Tuning a minibinder against a MarR family regulator

The starting design is a 68-residue minibinder with two helices, the first rich in glutamate, and it has no well-defined resting place on its target. That target is a MarR family transcriptional regulator from Phyllobacteriaceae.

Target sequence: MSNIVYPVNGLKPNMIATKDQPGTQIDHGMLHDLVGHLLRHAFNRGQATFAEVFDGDGITSLQFMILELISRNPGISHSRISRGVGAAPSVVTTTLKPLLVDGTIAVTPSTRDRRVICYHMTESGELWFKGLRPKIEACEDLFARGLNPDERQELLRLLRILSDI

Starting binder: EEEEEEEELEEFFEEMIQEFYKEFQKMKEEIQKKGGGGHKSSEKLKAVQKQFEQFKAAYEEMLAALKQ

The predicted pose of the binder on its target:
Amino acid sequence: MSNIVYPVNGLKPNMIATKDQPGTQIDHGMLHDLVGHLLRHAFNRGQATFAEVFDGDGITSLQFMILELISRNPGISHSRISRGVGAAPSVVTTTLKPLLVDGTIAVTPSTRDRRVICYHMTESGELWFKGLRPKIEACEDLFARGLNPDERQELLRLLRILSDI
Amino acid sequence: EEEEEEEELEEFFEEMIQEFYKEFQKMKEEIQKKGGGGHKSSEKLKAVQKQFEQFKAAYEEMLAALKQ
Repeated sequence: MSNIVYPVNGLKPNMIATKDQPGTQIDHGMLHDLVGHLLRHAFNRGQATFAEVFDGDGITSLQFMILELISRNPGISHSRISRGVGAAPSVVTTTLKPLLVDGTIAVTPSTRDRRVICYHMTESGELWFKGLRPKIEACEDLFARGLNPDERQELLRLLRILSDI
Repeated sequence: EEEEEEEELEEFFEEMIQEFYKEFQKMKEEIQKKGGGGHKSSEKLKAVQKQFEQFKAAYEEMLAALKQ
């Protein structure tokens, strides 16, 4: 049995078809053993899931997270929001702008720190956000549908350790 | 360092003032397209104006505190 070597002229399907066929899974190599790589892919899928579930609600995932922080921590400062969601202060500013204009949140005067901008949920903002909260459970169910309940709880436990929040 | 923080705060408030003016202009154009102030359009404009006045008052209080 002899090895047949075809010239590289672009008309040799065996040489091309054996390496990169449509529908073939990518070989991730060592990346499959890297937590950060897997987390990035899981995060991207989670973002897509949020967009699908909240389609038409006029809210981004970052807006949702910021509103939850403000609702749970009335009077929270801009810097504490930034740390709490893991986003740069300028990103928080951009995200907060429409929420201030439409009256979902309002500025809270600080009594102890003269240089701090603080926020609270308005009454109408709380009512609107309360209606949205149940959809986050549907979003988590869809995102984690490949895990049974014990695996979900173990994943949450491990992620809390890894993120150190 | 204090001057840098004050400048950053002033920039934030100035940006927000501009966002409120954009929303006012948008609502004004919507009212004109509908042939005058419908009740719901007028209520939305009043609500946005109320939010702006509350925001402006908070800004003025913060500026006064910074001068101390």

Every structure and outcome here comes from computer prediction, with nothing measured in a laboratory. Each round mutates the parent, meaning the best binder so far, and is judged against it. Mutations always belong to the binder, and target residues are identified as such.

Round 1. What does Glu6Tyr/Phe13Trp/Glu61Val/Leu66Glu do? It puts large aromatics in the first helix, removes a charge from the second and adds one to the tail. With the parent unplaced, the old residues have no dependable contacts.

Result: The mutant scores about level with the parent, which stays. Its placement is just as uncertain.

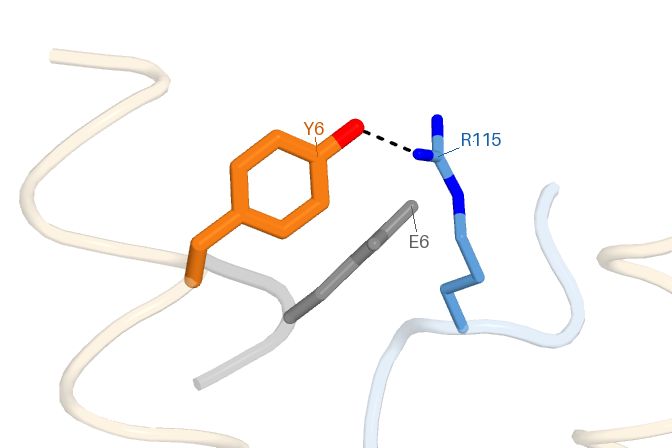
Glu6Tyr is shown with target Arg115, with the old side chain in gray, the new one in orange and the target in blue. The close-ups each come from a single predicted structure, whose polar contacts are dashed; the text counts only contacts that most of the models share.

Round 2. How does Glu2Tyr/Glu5Tyr/Phe12Tyr/Glu15Lys fare, bringing tyrosines and a charge reversal to first-helix positions with no known partners?

Result: Predicted affinity decreases, and the parent is kept. Tyrosine is common at interfaces, but these additions produce no clear binding mode.

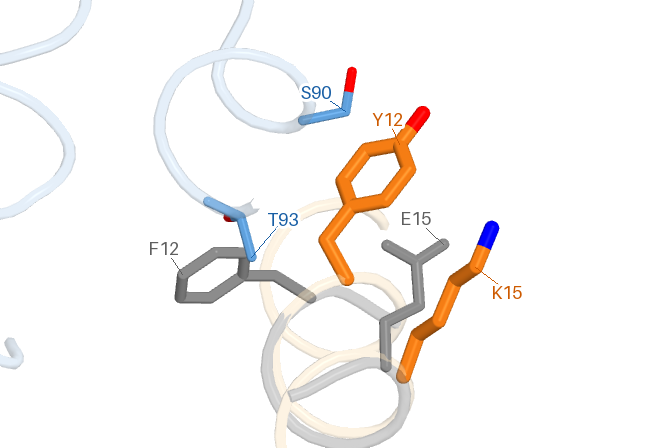
Phe12Tyr and Glu15Lys appear with target Ser90 and Thr93, the old binder overlaid on the new pose.

Round 3. What follows from Glu2Gln/Phe13Tyr/Met16Ile/Phe20Glu? All lie in the unplaced first helix, and the sharpest change swaps a ring for an acid.

Result: This version scores below the parent and is dropped. Without a reliable complex, the loss cannot be traced to a contact.

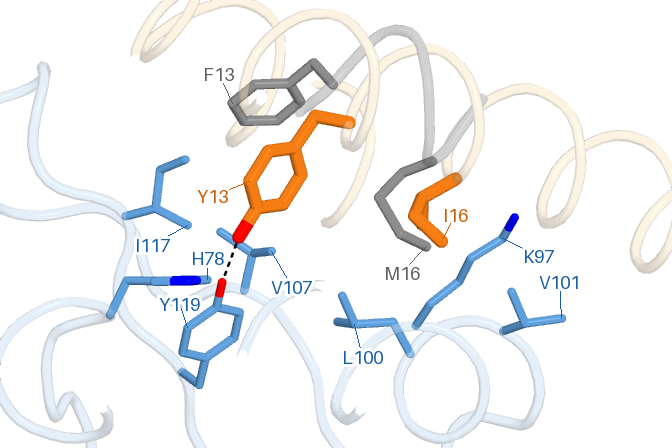
Met16Ile and Phe13Tyr are drawn with target residues including Lys97, Leu100, Ile117 and Tyr119.

Round 4. What about Leu9Lys alone, which gives a positive charge to a hydrophobic first-helix position with no assigned contact?

Result: Predicted affinity decreases, so leucine stays. The binder still has no settled site, but a nonpolar side chain may suit this position better, whether for folding or for binding.

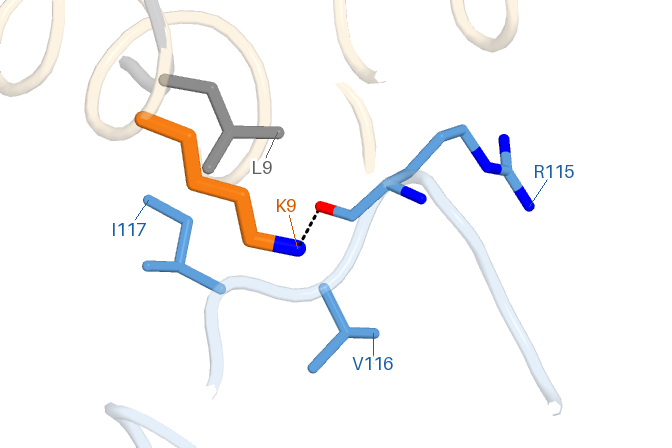
Leu9Lys is shown with target Arg115, Val116 and Ile117.

Round 5. Where does Glu5Arg/Phe20Ala/Glu23Asp/Val48Ala lead? It reverses a charge, shortens an acid and trims a hydrophobic residue in each helix, all without established partners.

Result: It scores below the parent and is set aside. Lost hydrophobic bulk could matter, though the docking is too uncertain to say.

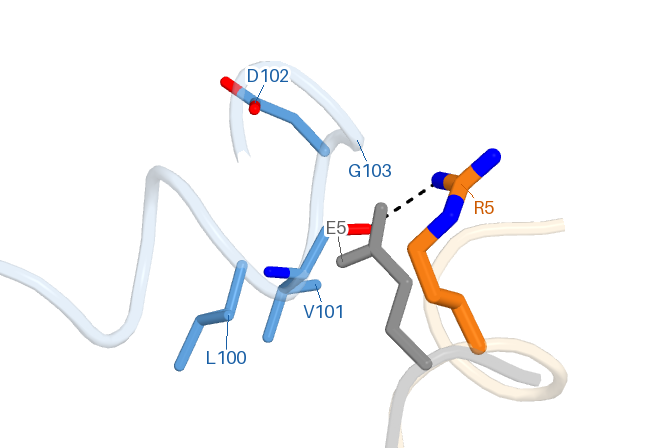
Glu5Arg appears with target Leu100, Val101, Asp102 and Gly103, the old binder superimposed on the new pose.

Round 6. Does Glu2Ala matter? It removes an acid near the start of the first helix, where no target contact is defined.

Result: Predicted affinity is essentially unchanged, and the parent stands. Removing this charge is not enough to locate the binder.

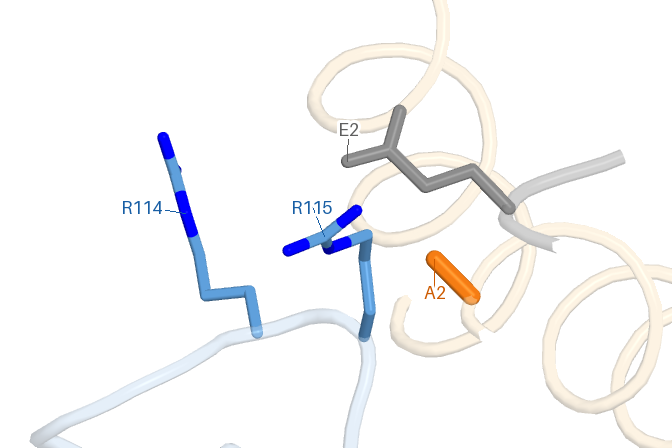
Glu2Ala is drawn with target Arg114 and Arg115.

Round 7. What happens with Glu2Ile/Met16Tyr, which puts a branched hydrophobe and an aromatic ring on the unanchored first helix?

Result: The pair scores below the parent and is discarded. No trustworthy contacts emerge to explain why.

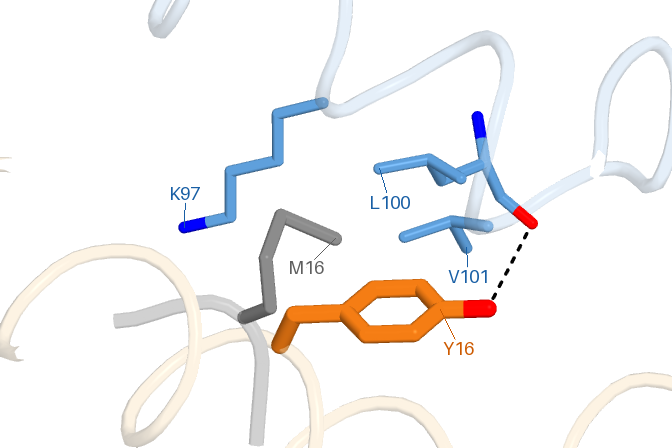
Met16Tyr is shown with target Lys97, Leu100 and Val101.

Round 8. How does Glu2Leu/Glu5Asp/Glu6Lys/Glu23Leu compare? Replacing these glutamates, whose partners are unknown, makes the first helix much less negative.

Result: Predicted affinity decreases, leaving the parent in place. The binding mode remains unresolved, and the effects of the mutations cannot be separated.

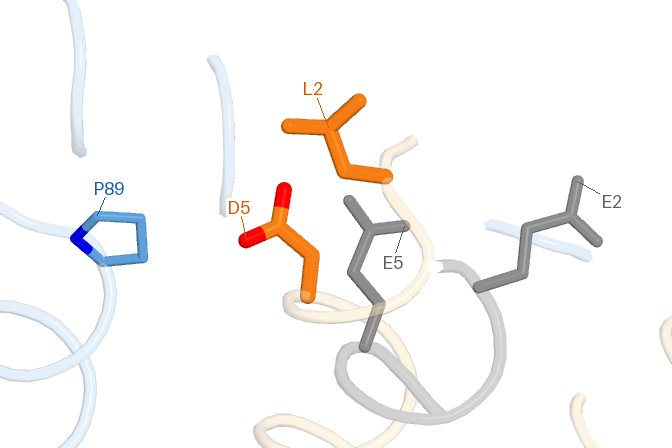
Glu2Leu and Glu5Asp appear with target Pro89, the old binder laid over the new pose.

Round 9. What comes of Phe20Ile/Ala65Tyr, which takes a ring from the first helix and adds one to the tail? Neither old residue has a defined target neighbour.

Result: The mutant scores below the parent and goes no further. Its position is again too vague to supply a reason.

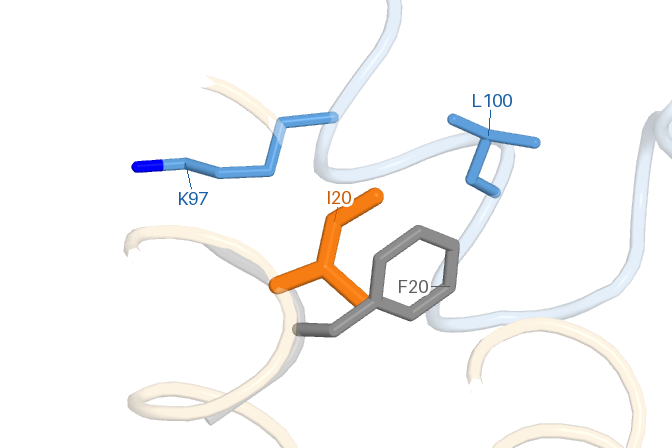
Phe20Ile is drawn with target Lys97 and Leu100, the old binder aligned onto the new pose.

Round 10. What is the effect of Glu19Arg, a lone charge reversal at a first-helix position with no identified partner?

Result: Predicted affinity decreases, and glutamate is retained. This suggests a preference for the acid, although neither version docks convincingly.

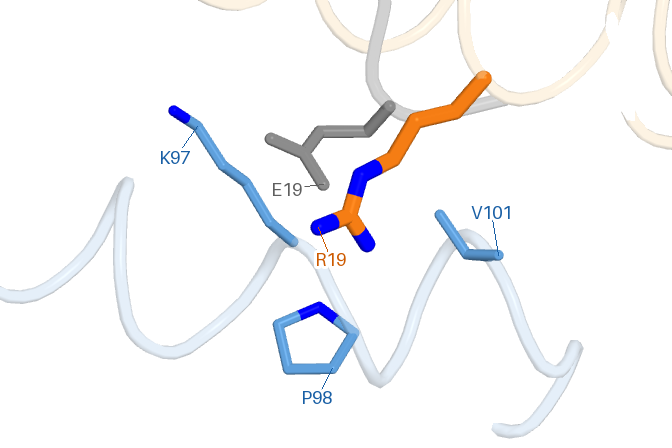
Glu19Arg is shown with target Lys97, Pro98 and Val101.

Round 11. What does Gln51Asn do? This second-helix glutamine has no dependable contact, and asparagine keeps its amide on a side chain one carbon shorter.

Result: Predicted affinity increases greatly, and the mutant becomes the parent. The binder now takes up a definite position, with Asn51 hydrogen bonding to the backbone of target Val101 and Asp102. The shorter, less flexible side chain plausibly holds its amide where it can meet the end of that target helix.

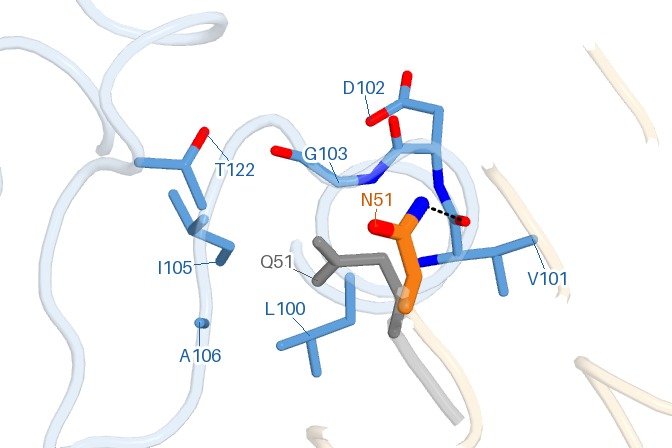
Gln51Asn appears with target residues including Leu100, Val101, Asp102 and Gly103.

Round 12. How does Glu2Gln/Met62Ala fare? In the parent, Glu2 rests against target Arg115, and Met62 in the second helix lies against target Ile117.

Result: It scores far below the parent and is rejected. Gln2 only grazes target Arg115, Ala62 makes no lasting contact, and binder Phe12 loses its packing with target Tyr119. Alanine may be too small to support this hydrophobic patch, though the mutation at position 2 could share the blame.

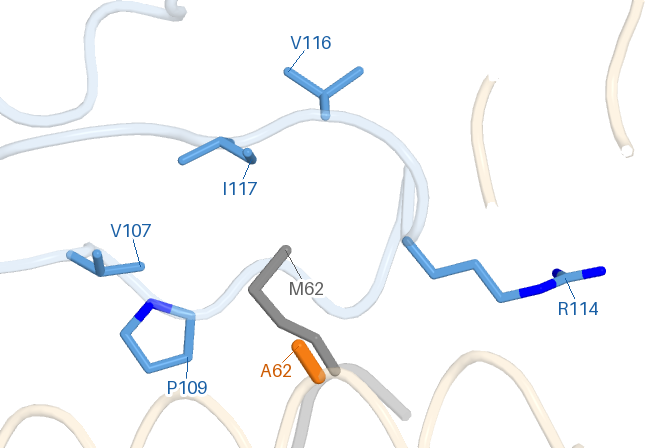
Met62Ala is drawn with target residues including Val107, Pro109 and Ile117.

Round 13. What about Phe20Leu/Val48Ile, which keeps both positions hydrophobic? Phe20 presses on target Val101 from the first helix, while Val48 just brushes it from the second.

Result: Predicted affinity decreases sharply, and the parent is kept. The binder loses its defined placement. Shape probably matters around target Val101, but either the missing ring or the larger residue at 48 could be responsible.

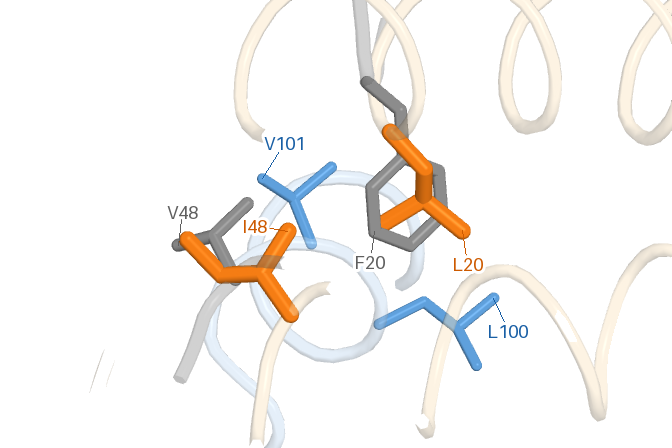
Phe20Leu and Val48Ile are shown with target Leu100 and Val101.

Round 14. What follows from Met16Asp/Glu19Phe/Glu23Val/Met62Val? Met16 lies against target Lys97 and Leu100, and Glu19 forms a salt bridge with that lysine. Glu23 touches target Val101, and Met62 touches target Ile117.

Result: The combination scores far below the parent and is dropped, with no reliable docking left. Likely costs are placing an acid against a nonpolar surface and removing the salt bridge, though neither is tested alone.

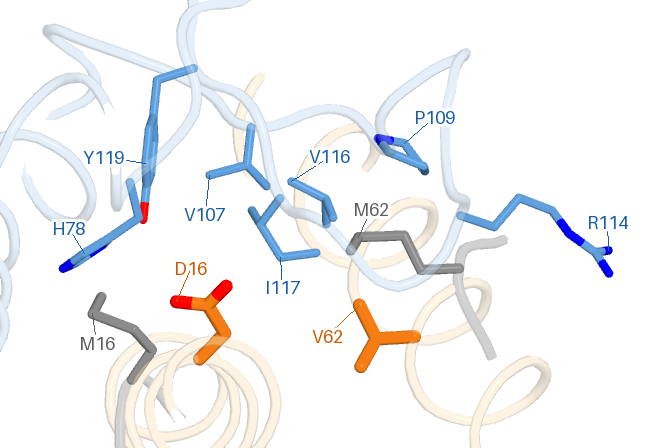
Met62Val and Met16Asp appear with target residues including His78, Val107, Pro109, Ile117 and Tyr119.

Round 15. What happens when Phe20Lys alone replaces the ring on target Val101 with a flexible, charged chain?

Result: Predicted affinity decreases steeply, so Phe20 stays. The mutant no longer settles on the target. Lysine presumably cannot supply the ring's broad nonpolar surface, which fits the losses in every other round that replaces this phenylalanine.

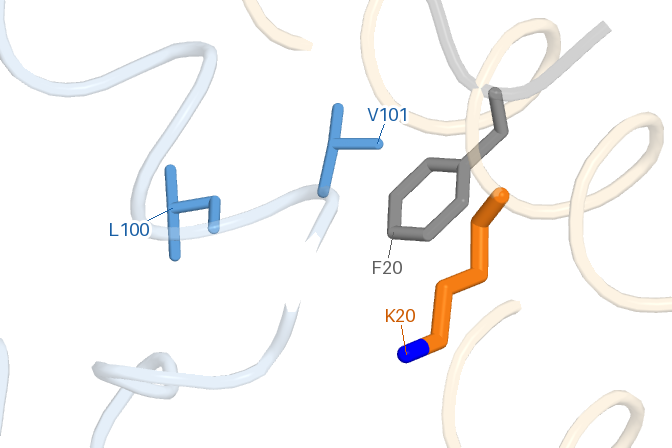
Phe20Lys is drawn with target Leu100 and Val101.

Round 16. Where does Glu23Lys/Leu66Glu lead? Glu23 in the first helix leans on target Val101, and Leu66 in the tail leans on target Arg115.

Result: The pair scores above the parent and is carried forward. Lys23 keeps the contact with target Val101 and adds a salt bridge to target Asp102. Glu66 still lies against target Arg115, while binder Glu2 loses touch with it. Offering the aspartate an opposite charge is a plausible source of the gain, but the tail mutation may also contribute.

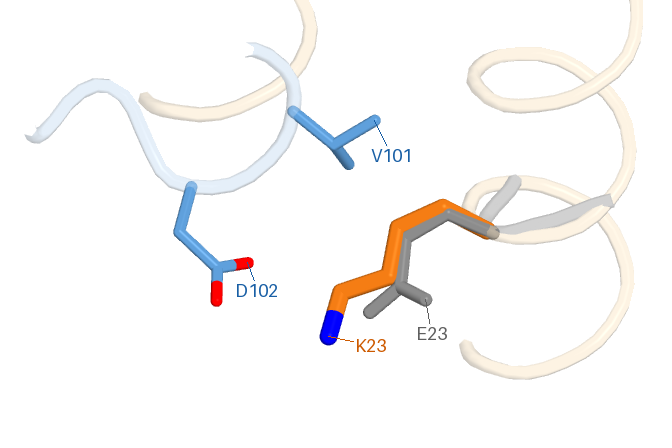
Glu23Lys is shown with target Val101 and Asp102.

Round 17. How does Met16Leu/Asn51Asp compare, given that both swaps roughly preserve size? Met16 meets target Lys97 and Leu100, and Asn51 hydrogen bonds to the backbone of target Val101 and Asp102.

Result: There is a large decrease in predicted affinity, and the parent remains. The binding mode becomes uncertain. Aspartate lacks asparagine's hydrogen bond donor and would bring negative charge near target Asp102, making it the likelier culprit, although leucine is not cleared.

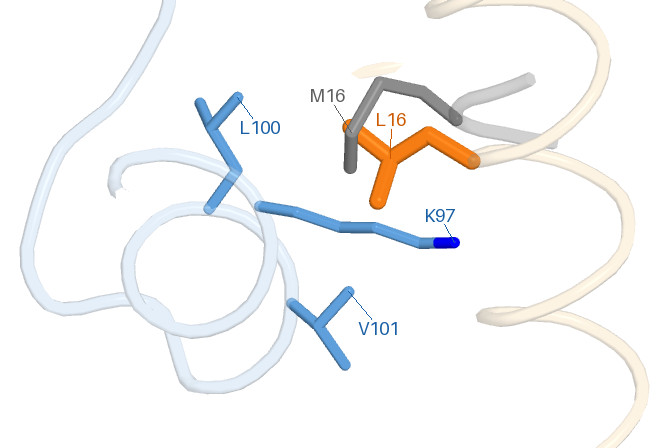
Met16Leu appears with target Lys97, Leu100 and Val101.

Round 18. What comes of Glu6Leu/Phe12Tyr/Asn51His/Glu61Arg? Glu6 touches target Arg115, and Phe12 sits among target Thr93, Ile117 and Tyr119. In the second helix, Asn51 bonds to the target backbone and Glu61 rests on target Pro109.

Result: This mutant scores far below the parent and is discarded. It has no clear position on the target. Histidine may fail to reproduce asparagine's bonding geometry, but the other mutations could matter too.

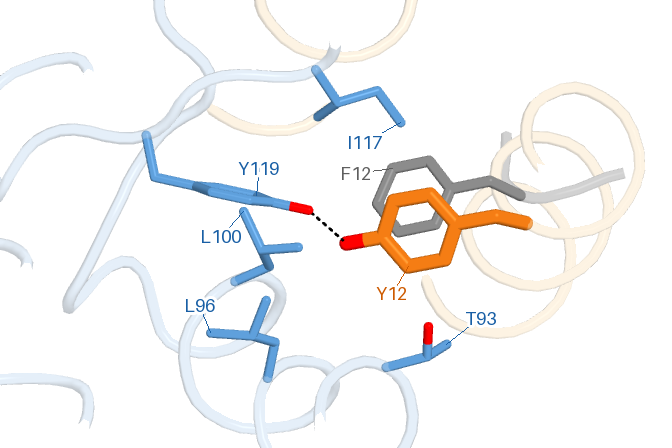
Phe12Tyr is drawn with target Thr93, Leu96, Leu100, Ile117 and Tyr119.

Round 19. What does Glu1Ser/Phe12Val/Met16Val/Met62Val do? Glu1, at the tip of the chain, has no lasting contact. Phe12 meets target Thr93, Ile117 and Tyr119, Met16 meets target Lys97 and Leu100, and Met62 in this parent rests on target Pro109.

Result: Predicted affinity increases, and all the mutations are kept. Ser1 remains free. Val12 holds on to target Thr93 and Ile117 and exchanges Tyr119 for His78, Val16 keeps methionine's partners, and Val62 lies against target Arg115. Elsewhere, binder Glu15 gains packing with target Thr93, as does Glu19 with target Val101. Binder Asn51 loses its bond to target Asp102, and Glu61 leaves target Pro109. Compact hydrophobic side chains may let the helices settle differently, but no single mutation can be credited.

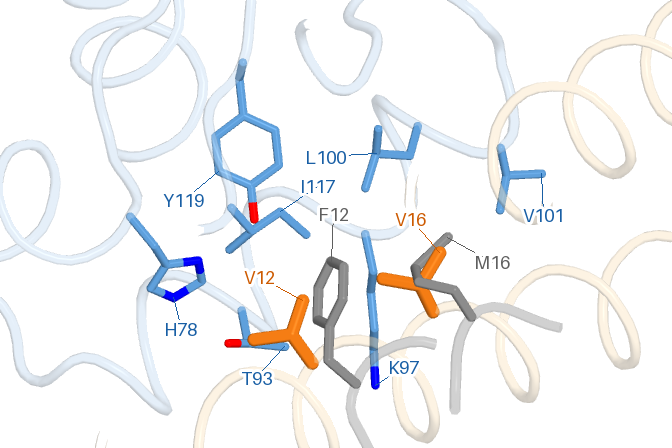
Phe12Val and Met16Val are shown with target residues including His78, Thr93, Lys97, Leu100 and Ile117.

The best design overall is the product of round 19. It carries Glu1Ser/Phe12Val/Met16Val/Glu23Lys/Gln51Asn/Met62Val/Leu66Glu, scores far above the start and has a confidently predicted interface.

Final binder: SEEEEEEELEEVFEEVIQEFYKKFQKMKEEIQKKGGGGHKSSEKLKAVQKNFEQFKAAYEEVLAAEKQ

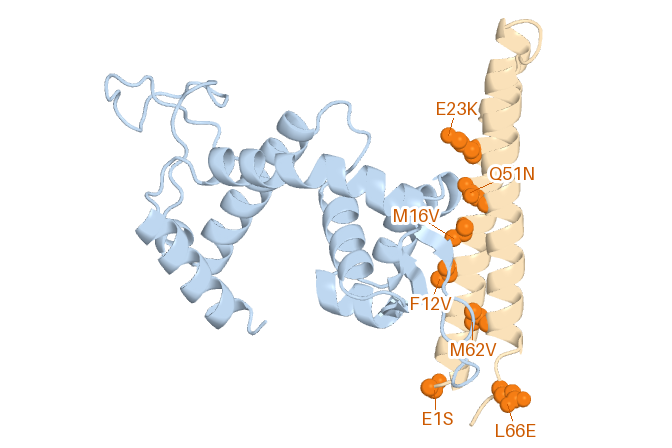
The whole final complex is shown with the target in pale blue, the binder in pale orange and the side chains that differ from the start as orange spheres.

What does this target want from a binder? The predictions favor a hydrophobic stripe along the first helix: Leu9 against target Arg115 and Ile117, Val12 against target His78, Thr93 and Ile117, Val16 against target Lys97 and Leu100, and Phe20 against target Val101. Valine serves at 12 and 16, at least in combination, whereas position 20 appears to need its ring.

Around that stripe, they favor complementary charges. Binder Glu5 and Glu6 pair with target Arg114 and Arg115 respectively, Glu15 and Glu19 with target Lys97, and Lys23 with target Asp102. Binder Lys22 sits near the like charge of target Lys97, a possible weakness that no round tests.

On the second helix, the clearest preference is for asparagine at 51, whose short, neutral amide bonds to the backbone of target Val101. Binder Phe55 covers target Leu100 and Val107, with Ala58 also on that valine. Target Arg115 is held by packing from binder Val62 and Lys67 and by backbone hydrogen bonds from binder Leu63 and Ala65.

The predictions argue directly against lysine at 9 or 20, arginine at 19 and glutamine at 51. More tentatively, because these come with other mutations, they argue against aspartate at 16, aspartate or histidine at 51, and alanine at 62.